Tuning a minibinder against a single-stranded DNA-binding protein

The target is a single-stranded DNA-binding protein from Pasteurellaceae, possibly just one domain of it: MKDLSNYLLKVEILPDSKVVERSGVSEKTGKEWHIKTQQAYIHLGKPYPSEFKIKVPDGSEPYPEGFYYLHPLSFKVSSYLDNIQLNDIVLIPVDEY

The starting design is a helical minibinder of 94 residues: GEEEEELEDFVEEMEDEEMMDDFFDMTQMFFNNNGTAAAISAVNTILSAATIGDAGYKEELALELVQIARQYGLMPQFLADLRELKRRHRRRRQ

Structure prediction before any mutation:
Amino acid sequence: MKDLSNYLLKVEILPDSKVVERSGVSEKTGKEWHIKTQQAYIHLGKPYPSEFKIKVPDGSEPYPEGFYYLHPLSFKVSSYLDNIQLNDIVLIPVDEY
Amino acid sequence: GEEEEELEDFVEEMEDEEMMDDFFDMTQMFFNNNGTAAAISAVNTILSAATIGDAGYKEELALELVQIARQYGLMPQFLADLRELKRRHRRRRQ
């Protein structure tokens, strides 16, 4: 292989990537719930990247515009299904020369 | 009924994030094995939405999954899988 970076899971955050925040209170439990997501694009080896949403943790800022790799901590193994699943997404900025 | 309440009580009392994740995984397998195409589609939409929320949002969506089981007449079977999930989780923590 000439360059392994072509096989890394690349993620883009665009200048106009949307950030969506919603919250509410469960009518049954009275507990507050919160979602905050950031629009991103992942390169899965196809001609065009695919749009997806990244969970933004409470108290964290959205990722700034740029290029990233998907951190291995973004994955988990389901103890019930015995398969690899996505965990909360963690991104590592791509360094540029 | 009482089955629905047992399921809802379990969902509301789940404080362990691993248990909540296992609940969603169990639900996916359950409906893939027992559900109609319409039920599977509804469940998959909820499971996808759950991945982006905090614990409170996941709890809200878990209660919606209980309602889907009721809607499709699958409450006894779903409750049986829930009880098995509880046994598995207890064993893994030991």
């Amino acid at each position: 292989m000439k360059d392994l970076s072509n096989y890394l899971l690349k993620v883009e955050i665009l200048p106009d990537s949307k950030v969506v925040e919603r919250s509410g209170v469960s009518e049954k439990t009275g507990k507050e719930w919160h979602i905050k997501t950031q629009q991103a694009y992942i390169h899965l080896g196809k001609p065009y990247p695919s749009e997806f949403k990244i969970k933004v943790p409470d108290g964290s800022e959205p990722y700034p515009e740029g290029f990233y790799y998907l951190h291995p901590l973004s994955f988990k193994v389901s103890s019930y299904l015995d398969n690899i699943q996505l965990n909360d997404i963690v991104l590592i900025p791509v360094d540029e020369y | 009924g009482e089955e629905e309440e047992e399921l809802e009580d379990f969902v509301e009392e789940m404080e362990d994030e691993e248990m909540m994740d296992d609940f969603f995984d169990m639900t996916q397998m359950f409906f893939n094995n027992n559900g109609t195409a319409a039920a599977i589609s509804a469940v998959n939409t909820i499971l996808s939405a759950a991945t982006i929320g905090d614990a409170g949002y996941k709890e809200e969506l878990a209660l919606e999954l209980v309602q889907i089981a009721r809607q499709y007449g699958l409450m006894p079977q779903f409750l049986a899988d829930l009880r098995e999930l509880k046994r598995r989780h207890r064993r893994r923590r030991q």

The site has two main patches. One, around the target's Ser79, Tyr80 and Leu81 loop, meets binder helices 2 and 5. The other, the strands and loop around the target's Lys28, Lys31 and Trp33, meets helices 1, 3 and 4. All structures and binding effects here are computed, and none is measured. Each round makes substitutions in the best binder so far, called the reference.

1. What happens when Asp22 to Ala, in helix 2, is paired with Gly53 to Ser, in the loop after helix 3? Prediction: binding is weaker, and the starting design remains the reference. Asp22 hydrogen-bonds to target Ser79, which an alanine side chain cannot do, and the Gly53 backbone bonds to target Lys55. The variant has no reliable modelled placement, and either substitution could be responsible.

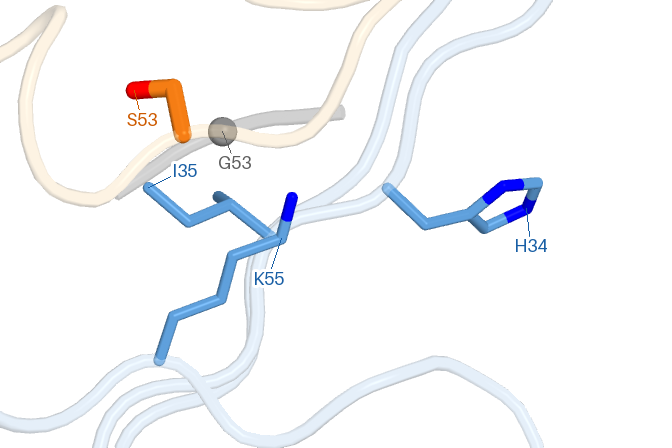
Gly53 to Ser near target His34, Ile35 and Lys55, with the old side chain gray, the new one orange and target residues blue. Dashes in these pictures mark polar contacts in a single prediction; the description keeps to bonds found in a majority of the models.

2. How does Ile52 to Leu, in helix 3, fare? Prediction: it boosts binding and becomes the reference. Isoleucine rests against target Thr37, while leucine also reaches target Ile35 and Lys53. Leucine branches farther from the backbone, which probably lets the same amount of hydrocarbon fit this strand surface better.

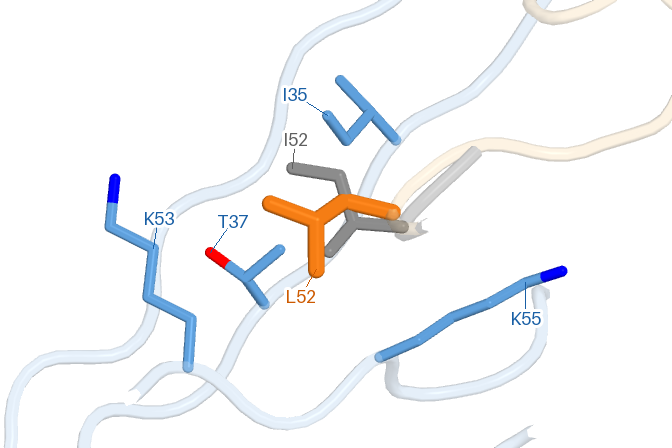
Ile52 to Leu beside target Ile35, Thr37, Lys53 and Lys55.

3. What does Arg92 to Met do in helix 5? Prediction: binding is essentially unchanged, so the reference stays. Arginine's hydrogen bond to target Ser79 disappears, and methionine finds no lasting partner. That bond seems to contribute little, perhaps because water competes for it.

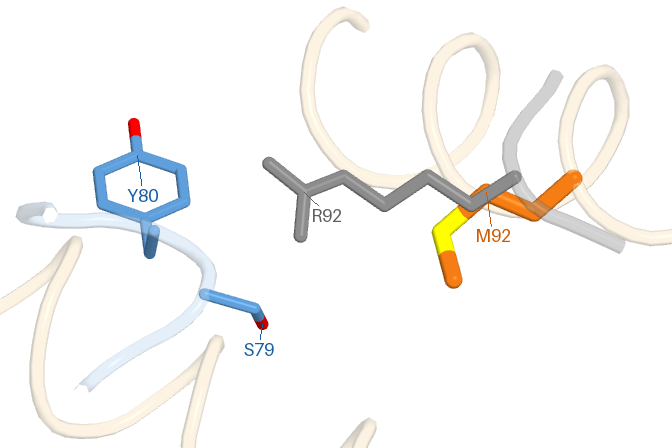
Arg92 to Met near target Ser79 and Tyr80.

4. What about Asp22 to Leu, Leu52 to Phe, loop residue Asp54 to Tyr, and Leu63 to Phe in helix 4? Prediction: this is a far poorer binder, and it is dropped. In the reference, Asp22 bonds to target Ser79, Asp54 lies against target Trp33 and bonds to the His34 backbone, and Leu63 touches target Lys28. Losing the aspartates or crowding the interface could matter, but the model cannot place the variant with confidence.

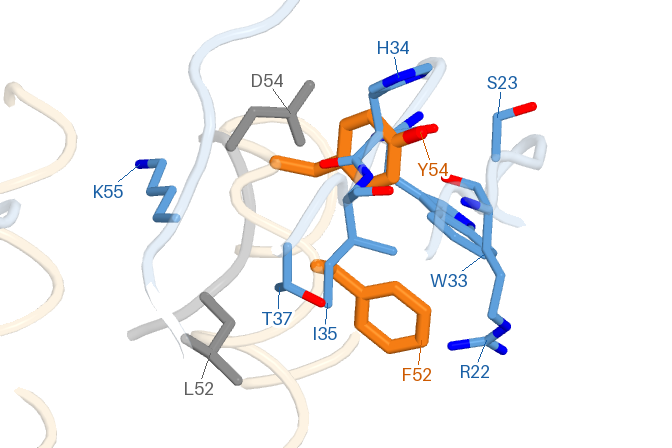
Leu52 to Phe and Asp54 to Tyr, overlaid on the earlier pose, near target Trp33, His34, Ile35 and Thr37.

5. Where does Gly56 to Ile, in helix 4, lead? Prediction: binding stays about level, and glycine is retained. Glycine only grazes target Glu32 and Trp33, whereas isoleucine presses against both and against target Lys31. Meanwhile, binder Glu59 stops packing against Lys31, so the gain and loss may cancel.

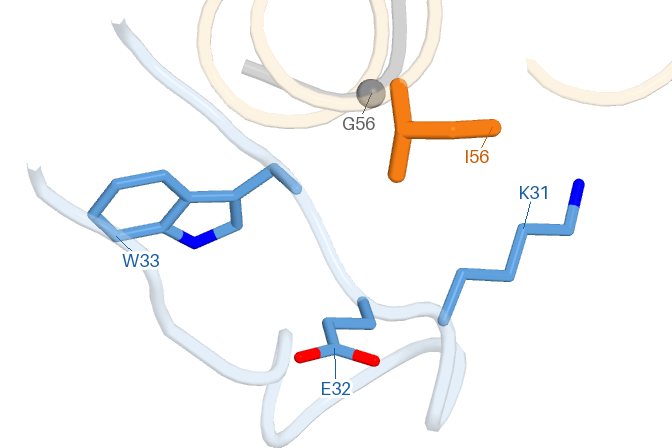
Gly56 to Ile beside target Lys31, Glu32 and Trp33.

6. What is the effect of Gly53 to Trp on its own? Prediction: binding is much weaker, and Gly53 stays. No trustworthy pose emerges. Glycine allows backbone shapes that other residues resist, and this loop may need one to bond to target Lys55. There may also be little room for a side chain, and both explanations fit the serine variant in round 1.

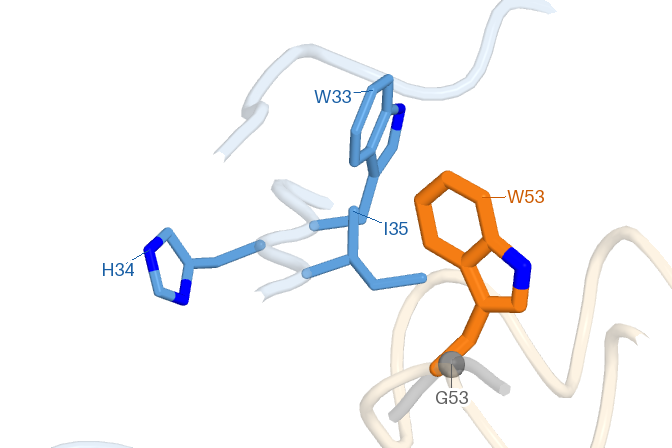
Gly53 to Trp near target Trp33, His34 and Ile35.

7. How do Leu52 to Phe, Glu59 to Leu in helix 4, and Arg88 to Pro in helix 5 perform together? Prediction: they diminish binding and are discarded. Phe52 keeps leucine's partners, but Leu59 touches target Lys31 without the former salt bridge. Pro88 gives up arginine's packing and backbone bond with target Tyr80, and may disturb its helix. Binder Asp54 also ends up near the like-charged target Asp58, so several causes are plausible.

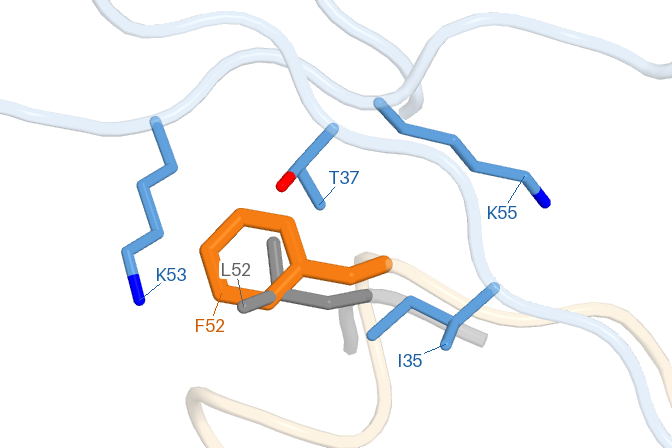
Leu52 to Phe beside target Ile35, Thr37, Lys53 and Lys55.

8. What comes of Glu8 to Thr and Glu12 to Lys in helix 1, Glu18 to Phe in helix 2, and Glu60 to Arg in helix 4? Prediction: the variant binds far worse, and the reference holds. In the order named, these glutamates form a salt bridge with target Lys28, lean on target Thr29, and hydrogen-bond to target Ser79 and Ser26. The variant has no dependable pose, but shifting toward positive charge probably suits these lysine-rich surroundings poorly.

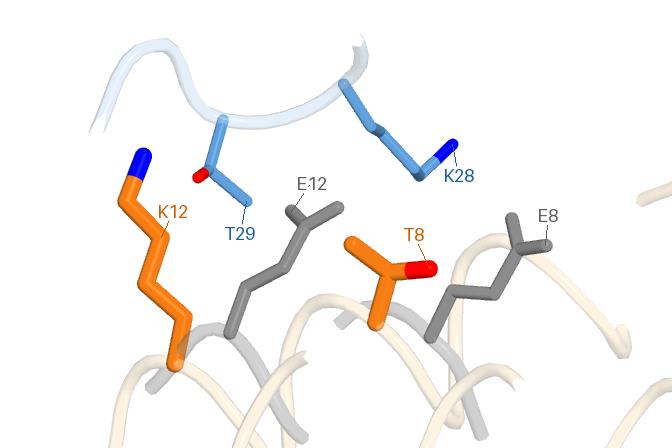
Glu12 to Lys and Glu8 to Thr, overlaid on the earlier pose, near target Lys28 and Thr29.

9. What about Met19 to Glu and Met29 to Leu in helix 2, with Ala49 to Leu in helix 3 and Gly56 to Ala? Prediction: binding is stronger, and all four enter the reference. Ala56 settles against target Trp33 and may also steady its helix. Leu29 only brushes target Tyr80 and Leu81, where methionine packed against Tyr80. Positions 19 and 49 have no consistent target contact before or after, and no single substitution can claim the gain.

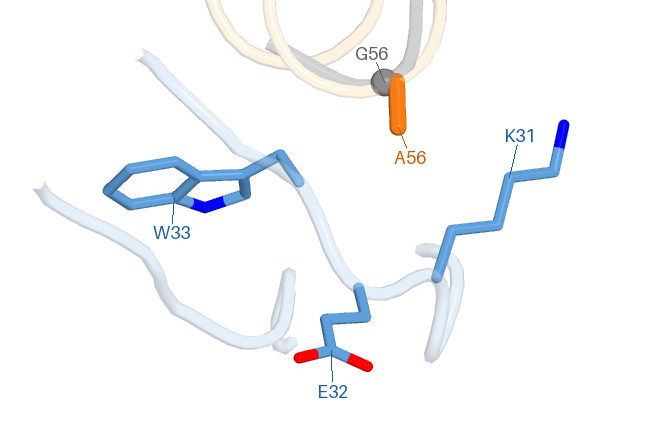
Gly56 to Ala beside target Lys31, Glu32 and Trp33.

10. What follows from Arg70 to Lys in helix 4 and Leu82 to Ala in helix 5? Prediction: the pair boosts binding and is carried forward. Neither position holds a steady contact with the target in either version, so the contacts do not explain this result.

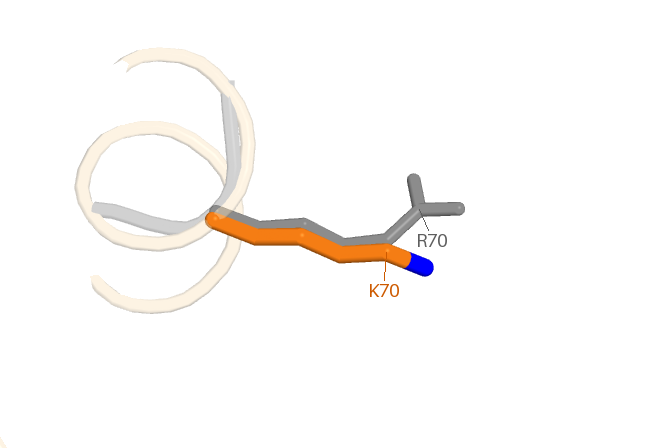
Arg70 to Lys, with no target residue close enough to draw.

11. How does the design respond to Glu8 to Trp, Asp22 to Ser, Leu29 to Ala, and Tyr57 to Ile in helix 4? Prediction: it is a much poorer binder, and the set is abandoned. Trp8 loses the salt bridge to target Lys28, and Ala29 scarcely reaches target Leu81. Ser22 still bonds to target Ser79, and Ile57 still meets target Trp33 and Ile35. Binder Glu12 and Glu59 also lose packing on target Thr29 and Lys31, suggesting a general loosening along that loop.

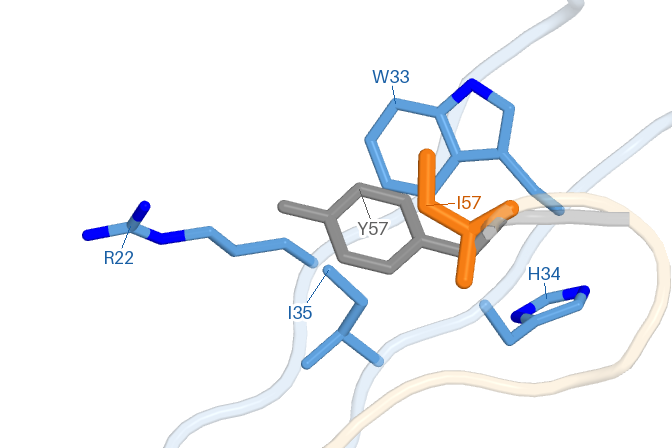
Tyr57 to Ile near target Trp33, His34 and Ile35.

12. What happens with loop residue Thr36 to Ser, plus Leu61 to Ser and Leu63 to Phe in helix 4? Prediction: this variant binds better and takes over as the reference. Leu63 touches target Lys28, and the broader Phe63 ring also covers target Thr29. Positions 36 and 61 stay clear of steady target contact. The ring is a plausible contributor, though it is not tested alone and also appears in round 4's losing set.

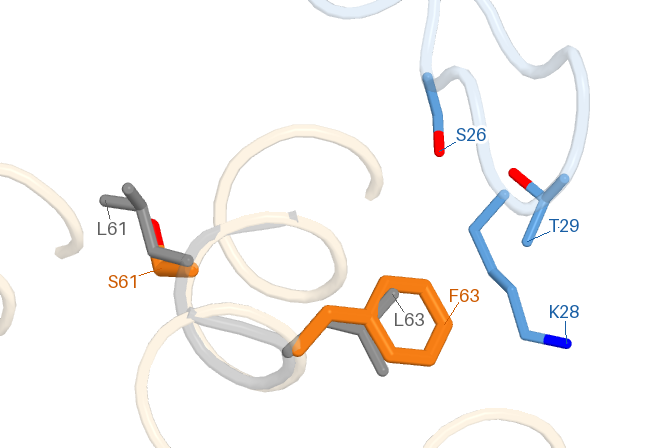
Leu63 to Phe and Leu61 to Ser, with target Ser26, Lys28 and Thr29.

13. What does Thr51 to Arg do in helix 3? Prediction: binding is about the same, so threonine stays. Threonine skims target Lys55 and Asp88, while arginine skims target Gln85 and Asp88 without forming a salt bridge. New contacts elsewhere, including binder Glu18 bonding to target Ser79, bring no net benefit.

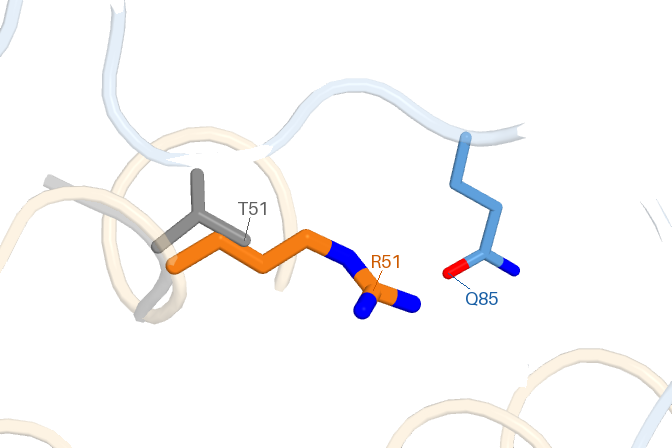
Thr51 to Arg near target Gln85.

14. How do Glu18 to Asn, Ala56 to Phe, Phe63 to Met and Arg88 to His compare with the reference? Prediction: together they diminish binding, and none is kept. Phe56 extends beyond target Trp33 to Lys31 and Glu32. However, Met63 lets go of target Lys28 and hardly meets Thr29, His88 leaves target Tyr80, and Asn18 loses a faint contact with target Ser79. The losses appear to outweigh the added packing.

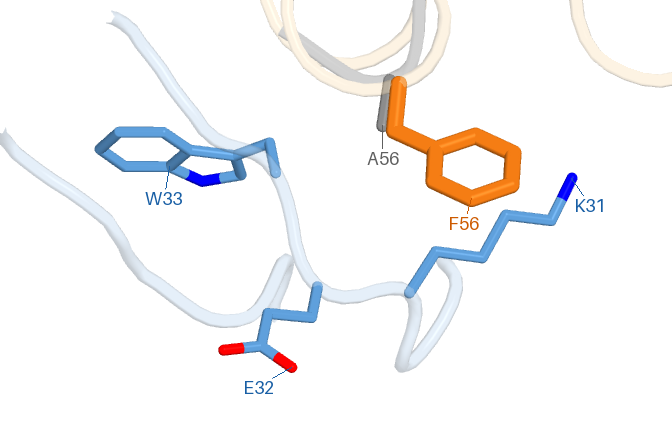
Ala56 to Phe beside target Lys31, Glu32 and Trp33.

15. What about Met26 to Gln in helix 2, with Asp54 to Ala and Phe63 to Tyr? Prediction: binding is far weaker, and the reference is unchanged. The complex cannot be modelled with confidence. Glutamine makes Met26's contact point with target Tyr80 more polar, and tyrosine adds a hydroxyl to the ring that covers target Lys28 and Thr29. Alanine has no side-chain group to bond to the target's His34 backbone. Any of these could contribute.

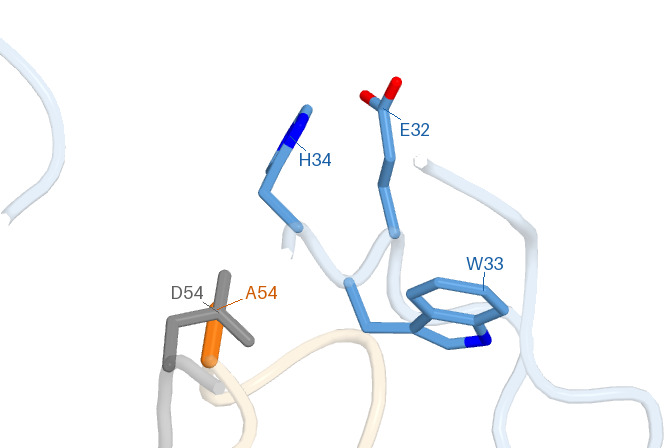
Asp54 to Ala, overlaid on the earlier pose, near target Glu32, Trp33 and His34.

16. Where do Ala56 to Leu and Glu59 to Tyr take the design? Prediction: it binds worse, so both are set aside. Leu56 keeps target Trp33 and adds Lys31, but Tyr59 loses both the packing and the salt bridge with that lysine. Since the similarly sized isoleucine at 56 is neutral in round 5, losing the glutamate is the likelier cause.

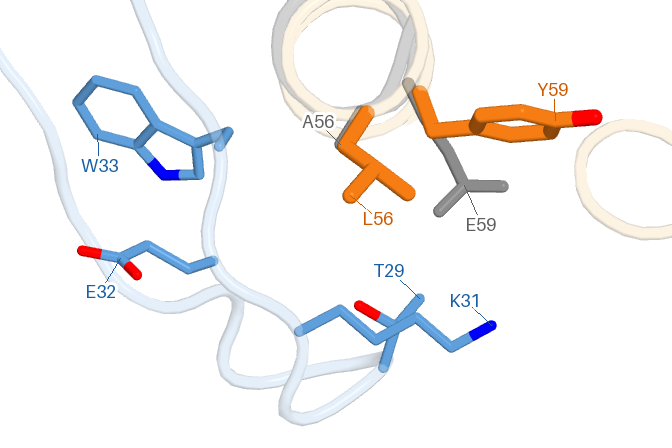
Ala56 to Leu and Glu59 to Tyr near target Thr29, Lys31, Glu32 and Trp33.

17. What results from Asp22 to Tyr and Asp25 to Ile in helix 2, with Glu59 to Asp? Prediction: the variant binds much worse and is dropped. Tyr22 lies against target Tyr80 and Leu81 but no longer bonds to Ser79. Ile25 keeps target Leu81 while losing Tyr80 and the hydrogen bonds to Ser78 and Gln85. Binder Met26 and Leu85 also leave Tyr80. Asp59 preserves the charge but seems too short to bridge to target Lys31.

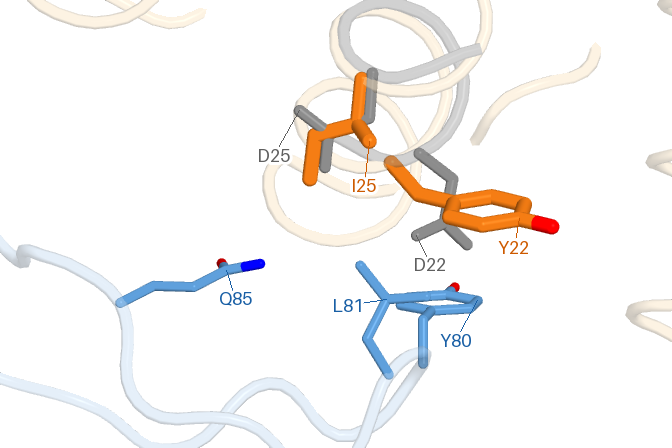
Asp25 to Ile and Asp22 to Tyr near target Tyr80, Leu81 and Gln85, with the old binder overlaid on the new pose.

The best design is the reference from round 12, which includes the substitutions from rounds 2, 9 and 10. It has a confidently modelled interface and is predicted to bind far better than the start: GEEEEELEDFVEEMEDEEEMDDFFDMTQLFFNNNGSAAAISAVNTILSLATLGDAAYKEESAFELVQIAKQYGLMPQFLADARELKRRHRRRRQ

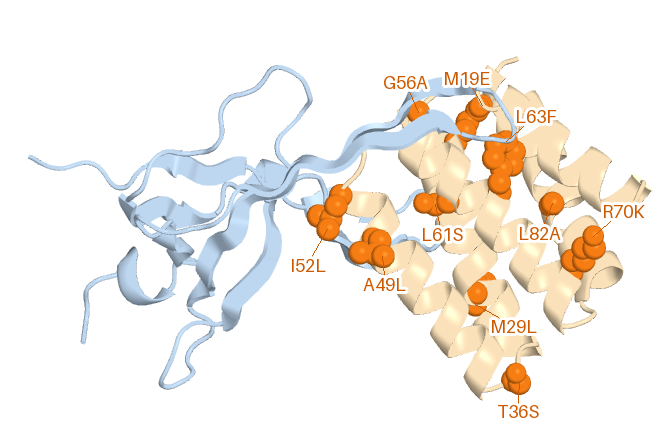
The final complex, with the target pale blue, the binder pale orange and side chains that differ from the start as orange spheres.

So what does this target want? Around its Lys28 and Lys31, the predictions favor binder glutamates at 8, 12 and 59, with Glu60 bonding to target Ser26 and Phe63 covering Lys28 and Thr29. Along the target's strands, they favor Leu52, a glycine at 53, Asp54 against the His34 backbone, and Ala56 and Tyr57 against Trp33.

At the other patch, they favor Asp21 paired with target Lys76, and Asp22 and Asp25 bonding to the target's serines. Binder Met26, Leu85 and Arg88 gather around target Tyr80, while Leu29 meets target Leu81.

The predictions argue against replacing Gly53, shortening or neutralizing Glu59, and trading interface acids for hydrophobic or positive side chains. Extra bulk at 56 shows no advantage. The single-substitution evidence is firmest for Leu52 and Gly53, while most other preferences are inferred from contacts and grouped changes.